Designing a minibinder for a Solibacillus DUF4440 protein

The target is a DUF4440 domain-containing protein from Solibacillus.

Target sequence: MTALNNQFLLLEQQLMYYKKEDFISLLSEDFLEYGSSGGIMDKPFLLKEITNAGIEESLFTVADFQAIAIADRIVQTRFVTTNRTNGNSQNQNRSSLWRNENGSWRMFFHQGTPIK

Starting binder: SLLREVEELLERASVFEHRFLSPLVEGLRSPEGPRVLEAIAAYEAGDPRLEALIEALPAEIAGGVRYFVRREDEVRAQ

All structures and binding outcomes here are computed predictions, not measurements.

Design 1. With S14P and R71P, the binder ranks far lower than the starting design, our first reference. In the reference, the binder's loop residue Ser14 hydrogen-bonds to target Ser36, and its helix 5 residue Arg71 to target Ser37. Proline cannot make these side-chain bonds and may distort the backbone. The variant cannot be placed reliably on the target.

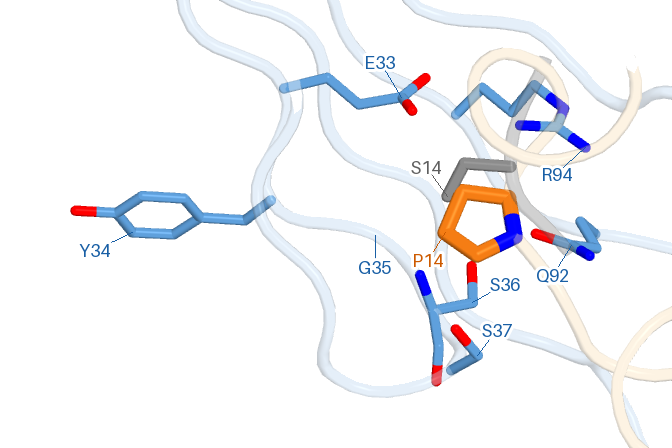
S14P laid onto the earlier design's pose, with the old side chain gray, the new one orange, and target residues including Glu33 and Ser36 blue. Each close-up shows one of several predicted models, with close polar atoms joined by dashes; some don't hold up in repeat predictions, and the text doesn't count them.

Design 2. L10M and R66K leave the ranking about level, so neither is kept. Binder position 10, in helix 1, only grazes the target either way. In helix 5, lysine preserves arginine's positive charge and its salt bridge to target Glu49.

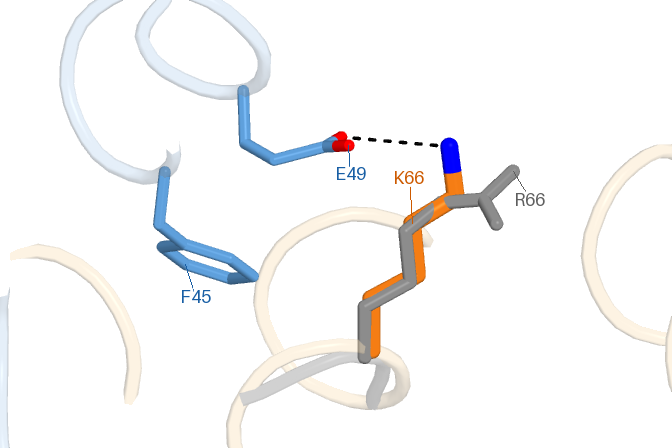
R66K beside target Phe45 and Glu49.

Design 3. V15W and S22E improve the modelled interface, making this the reference. In the binder's loop, valine rested against target Phe60 and Arg94. Tryptophan leaves Arg94 but extends to the target's Glu12, Leu15, Met16, Tyr18, Met107 and His110. Filling this largely hydrophobic pocket plausibly helps, while binder Glu22 makes little contact, though the swaps are not tested separately.

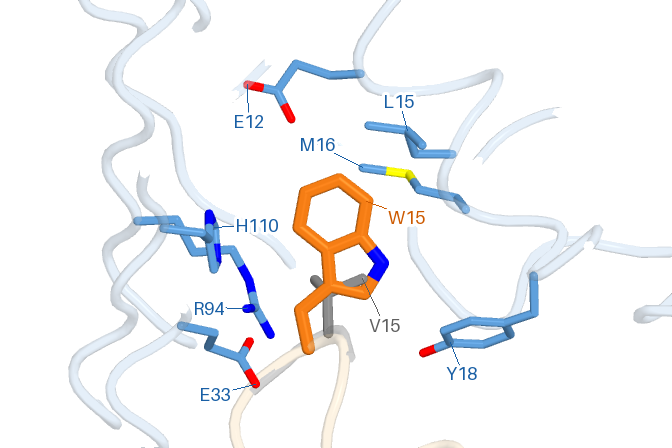
V15W among target Leu15, Met16, Tyr18 and His110.

Design 4. F16H, at the start of helix 2, gives a far poorer predicted binder. Phenylalanine sat among the target's Phe23, Leu27, Phe31, Met41 and Leu46. With histidine, no dependable binding position emerges, probably because burying a polar ring in such oily surroundings is costly.

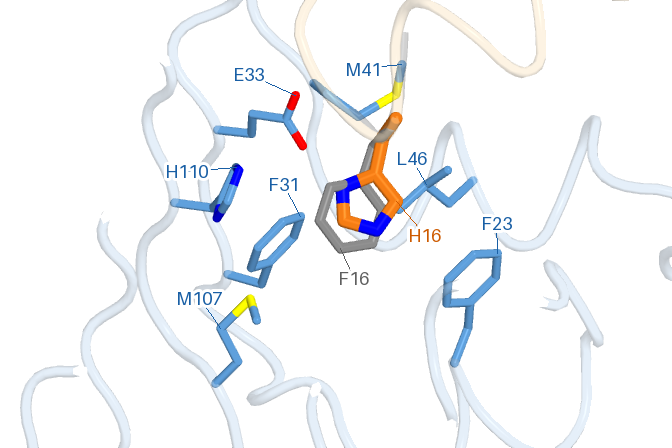
F16H with target Phe23, Phe31, Met41 and Leu46.

Design 5. E74Q, in helix 5, comes out ahead in the prediction and is kept. Glutamate only brushed target Ile40, whereas glutamine lies against it and hydrogen-bonds to its backbone. An amide can donate a hydrogen bond and is easier to strip of water than a carboxylate, which may explain the gain.

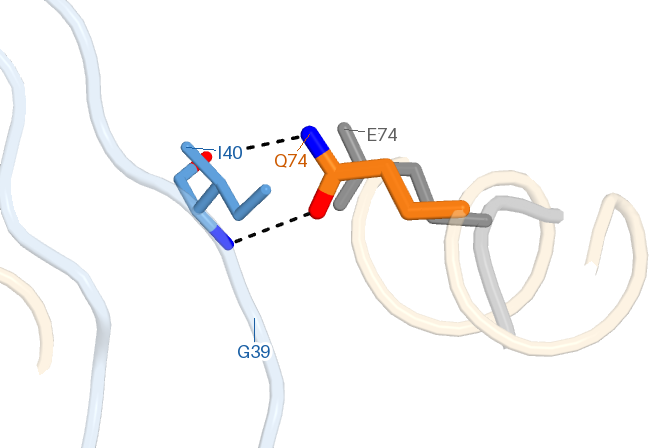
E74Q next to target Gly39 and Ile40.

Design 6. Combining E7R, L9I, E11R and Y67F makes the modelled interface deteriorate. In binder helix 1, position 7 stays clear of the target, position 9 loosens against target Ser37, and position 11 loses its backbone bond to target Gln90. Binder Phe67 retains tyrosine's packing, so helix 1 is the likelier source of the loss.

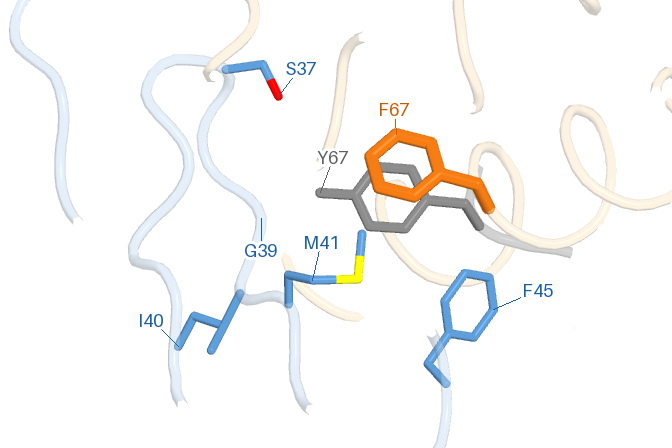
Y67F against target Met41 and Phe45.

Design 7. The pair E11A and P23A ranks higher and becomes the reference. Binder Ala11 keeps the backbone bond to target Gln90, and position 23, in helix 2, has no lasting contact before or after. The contacts do not explain this gain.

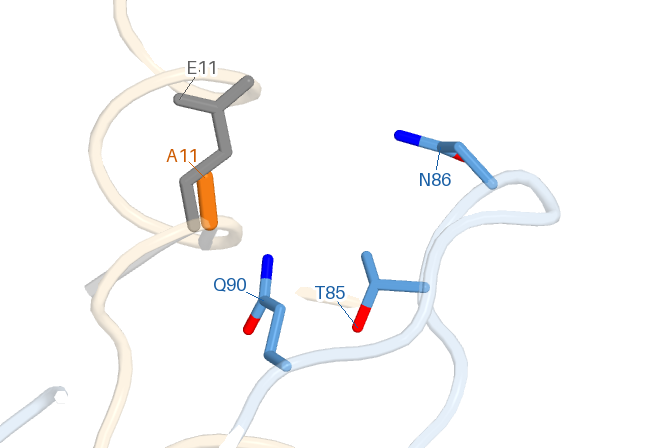
E11A near target Thr85, Asn86 and Gln90.

Design 8. R12N, E17Q, A59Q and Q74T come out far behind in the prediction. In helix 2, binder Glu17 hydrogen-bonded to the target's Ser36 and Ser37, but glutamine turns to target Glu33 and Gly39. Binder Thr74 also loses the bond to target Ile40. Either change could matter, but the four swaps cannot be separated.

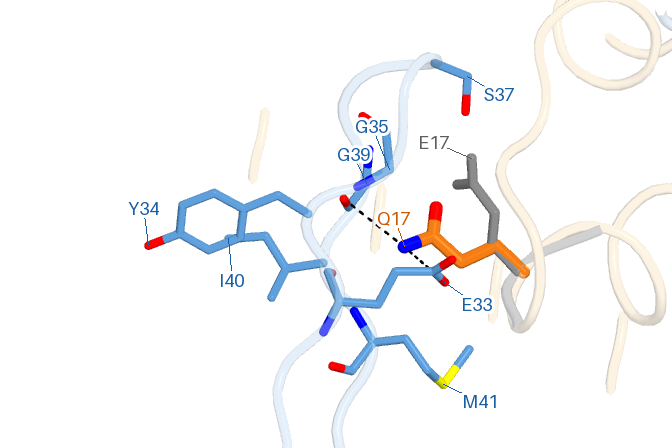
E17Q with target Glu33, Ser37 and Gly39.

Design 9. With G63K and R71H, both in helix 5, the modelled interface deteriorates sharply. Lysine adds packing against target Glu49, while histidine keeps the bonds to target Ser37 but leaves Gly39. Other binder contacts with the target's Ser36 and Ser37 disappear, suggesting a disturbed fit along that loop.

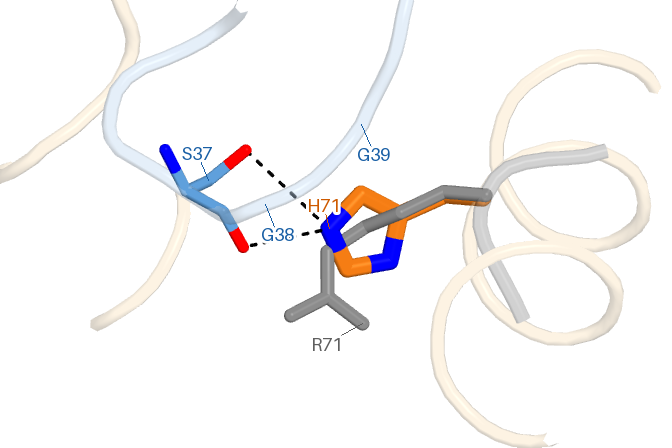
R71H beside target Ser37, Gly38 and Gly39.

Design 10. A59P ranks about the same and is not kept. Alanine and proline both merely skim target Thr51, so this helix 5 position seems to contribute little.

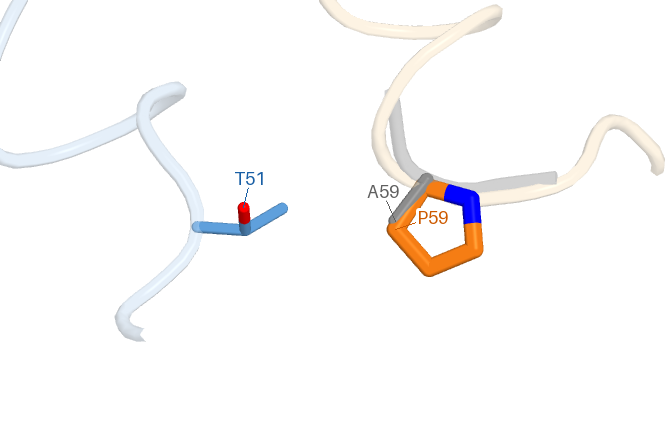
A59P near target Thr51.

Design 11. W15Y with L21F is a poorer predicted binder. Tyrosine hydrogen-bonds to the backbone of target Glu12 but loses tryptophan's packing against the target's Leu15, Tyr18 and Met107. Binder Phe21, in helix 2, settles against target Ser37. The smaller ring at position 15 may leave the pocket underfilled.

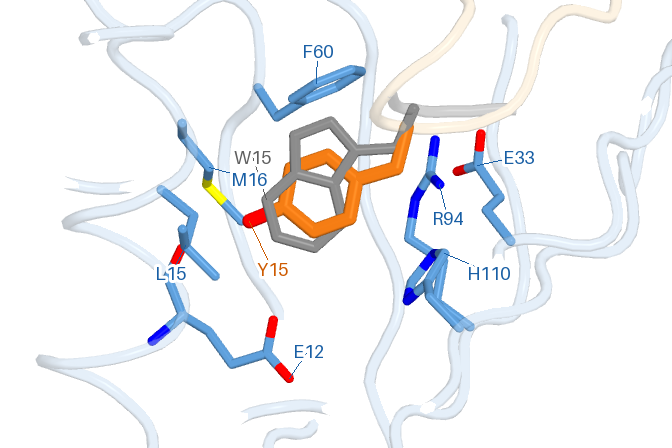
W15Y among target Glu12, Met16, Phe60 and His110.

Design 12. E32D makes no real difference to the ranking, and the reference stands. The swap shortens an acidic side chain in helix 3, where neither version holds on to the target.

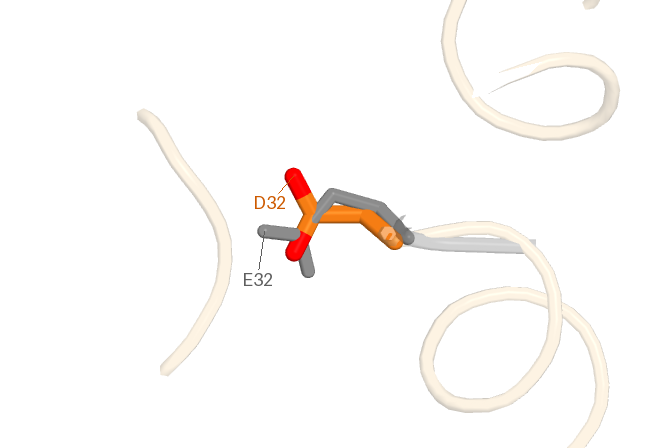
E32D, with no target residue close enough to draw.

Design 13. Together, R12S, W15L, E60N and R70L rank lower. Binder Leu15 packs against only the target's Phe60 and His110. In helix 5, Asn60 gives up a hydrogen bond to target Thr51, and Leu70 cannot form the salt bridge to target Asp42. Lost packing and lost polar contacts may both contribute.

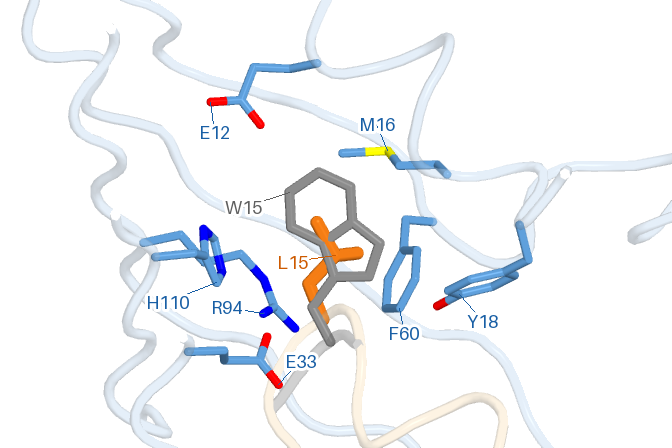
W15L with target Tyr18, Phe60 and His110.

Design 14. R66Y finishes about level in the prediction and is set aside. Tyrosine still lies against target Phe45 and Glu49 but forms no salt bridge, suggesting that this charge pair is dispensable.

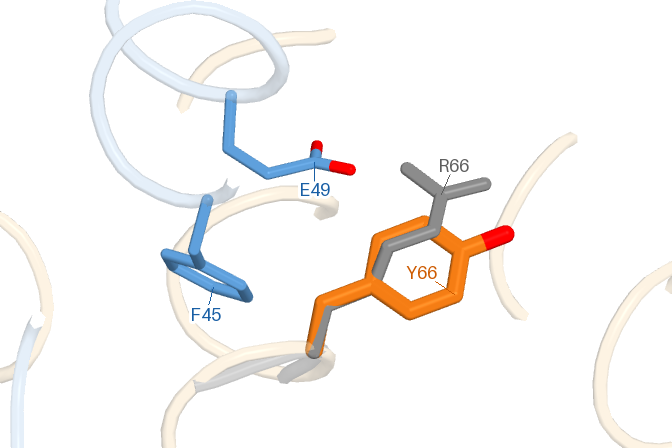
R66Y beside target Phe45 and Glu49.

Design 15. W15R and G63N rank far lower. Arginine gains a salt bridge to target Glu12 but loses packing against the target's Leu15, Tyr18 and Met107, and its charge probably suits the pocket poorly. Binder Asn63 bonds to the backbone of target Glu49, yet replacing glycine here may carry a cost, as it may in design 9.

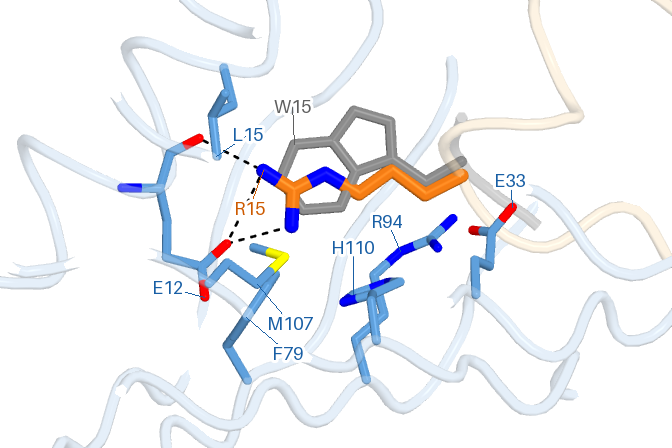
W15R among target Glu12, Leu15, Met107 and His110.

Design 16. L21F alone leaves the prediction essentially unchanged and is not kept. The ring gains packing against target Ser37, while binder Leu9 and Arg71 give up interactions with that serine. This points to W15Y as the likely cause of the drop in design 11.

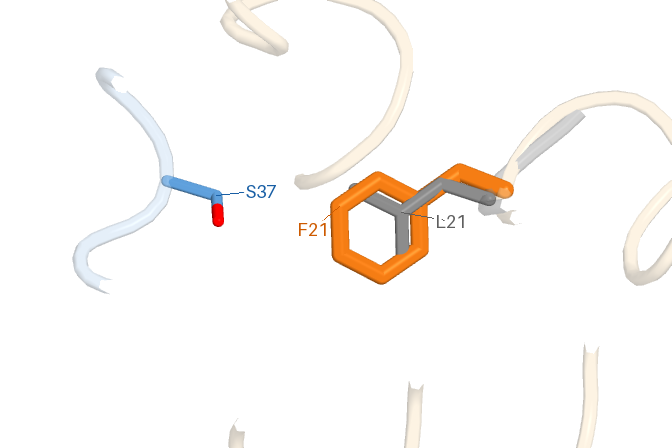
L21F next to target Ser37.

Design 17. F16L, L21F, E32D and L37I yield a better predicted binder, and all enter the reference. Binder Leu16 stays in the hydrophobic pocket, trading the target's Leu27, Met107 and His110 for Tyr18 and Met41, while binder Trp15 gains packing against target Phe31 and Glu33. L21F and E32D were neutral alone, and binder Ile37, in helix 3, makes no lasting contact. Leucine may therefore fit better beside tryptophan, though no design isolates it.

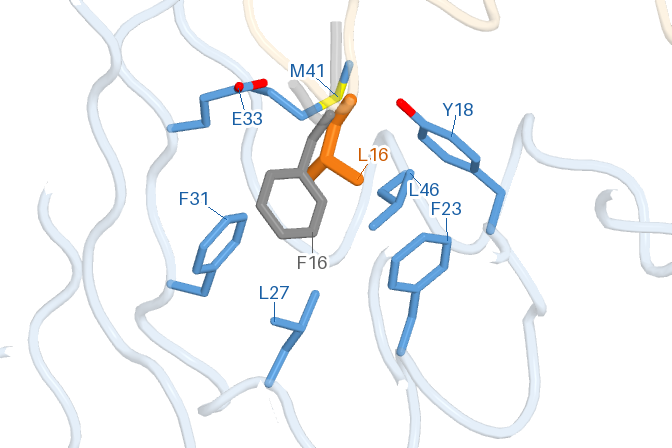
F16L among target Tyr18, Phe23, Phe31, Met41 and Leu46.

Design 18. W15I and H18Q fall far behind in the prediction. Isoleucine loses packing against the target's Leu15, Phe31, Met107 and His110, along with the backbone bond to Glu33. In helix 2, binder Gln18 adds a hydrogen bond to target Asn83, which apparently does not compensate.

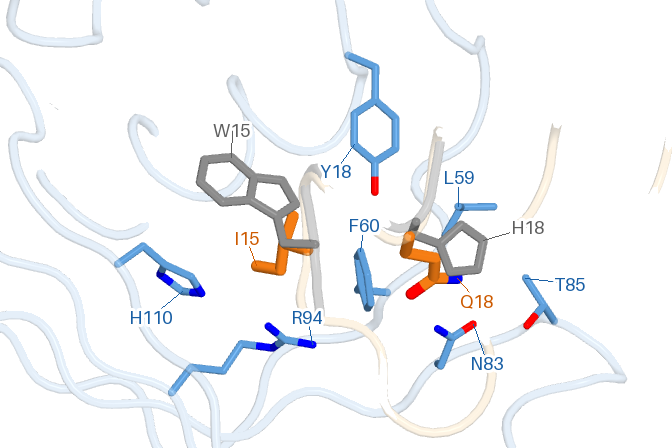
W15I and H18Q with target Tyr18, Leu59, Phe60 and Asn83.

Design 19. W15I with Y67L ranks far lower. Binder Leu67 still touches target Met41 and Phe45, while isoleucine again forfeits much of tryptophan's packing and the bond to target Glu33. The shared swap suggests that a short, branched side chain fits this pocket poorly.

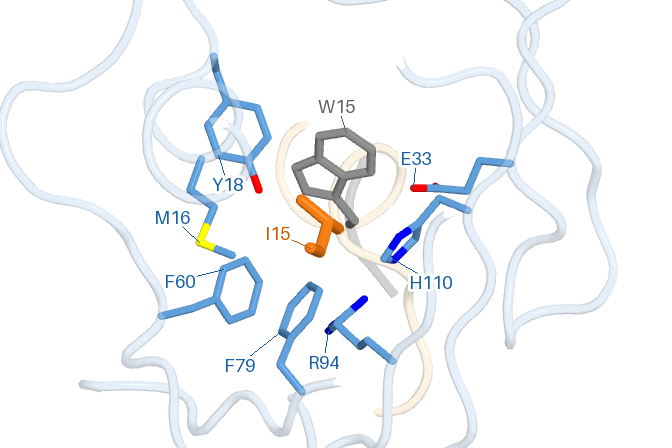
W15I among target Tyr18, Phe60, Phe79 and Arg94.

The best overall is design 17, which ranks far higher than the start and has a confidently predicted interface. It carries E11A, V15W, F16L, L21F, S22E, P23A, E32D, L37I and E74Q.

Final binder: SLLREVEELLARASWLEHRFFEALVEGLRSPDGPRVIEAIAAYEAGDPRLEALIEALPAEIAGGVRYFVRREDQVRAQ

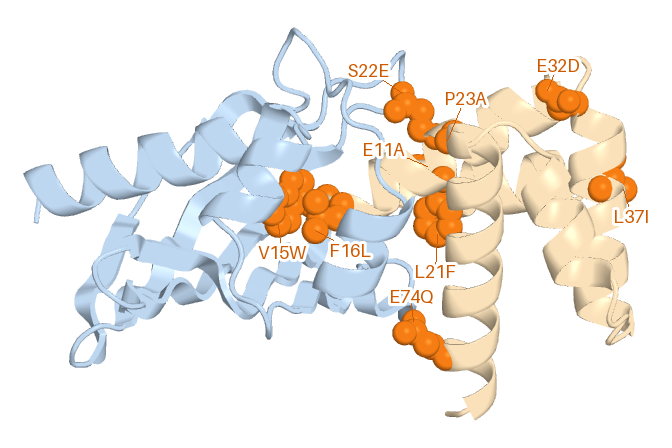
The final complex, with the target pale blue, the binder pale orange and side chains that differ from the start as orange spheres.

The predictions favor a hydrophobic center built from binder positions 15, 16 and 20. Tryptophan is preferred at 15, and every design that replaces it ranks lower, although always alongside other swaps. Position 16 suits leucine or phenylalanine. Binder Phe20, never varied, covers the target's Met41, Phe45, Leu46 and Ile50, with binder Tyr67 sharing part of that patch.

Around this center, they favor hydrogen bonds. The binder's backbone from positions 11 to 17 engages target residues including Tyr18, Glu33, Ser36 and Gln90. Binder Glu17 and Arg71 hold the target's loop at Ser37, binder Arg70 pairs with target Asp42, and glutamine at 74 reaches the backbone of target Ile40. Position 66 tolerates lysine or tyrosine. The predictions argue against histidine at 16 and, less cleanly because the swaps came in groups, against smaller or charged residues at 15, prolines at 14 and 71, and larger residues in place of binder Gly63.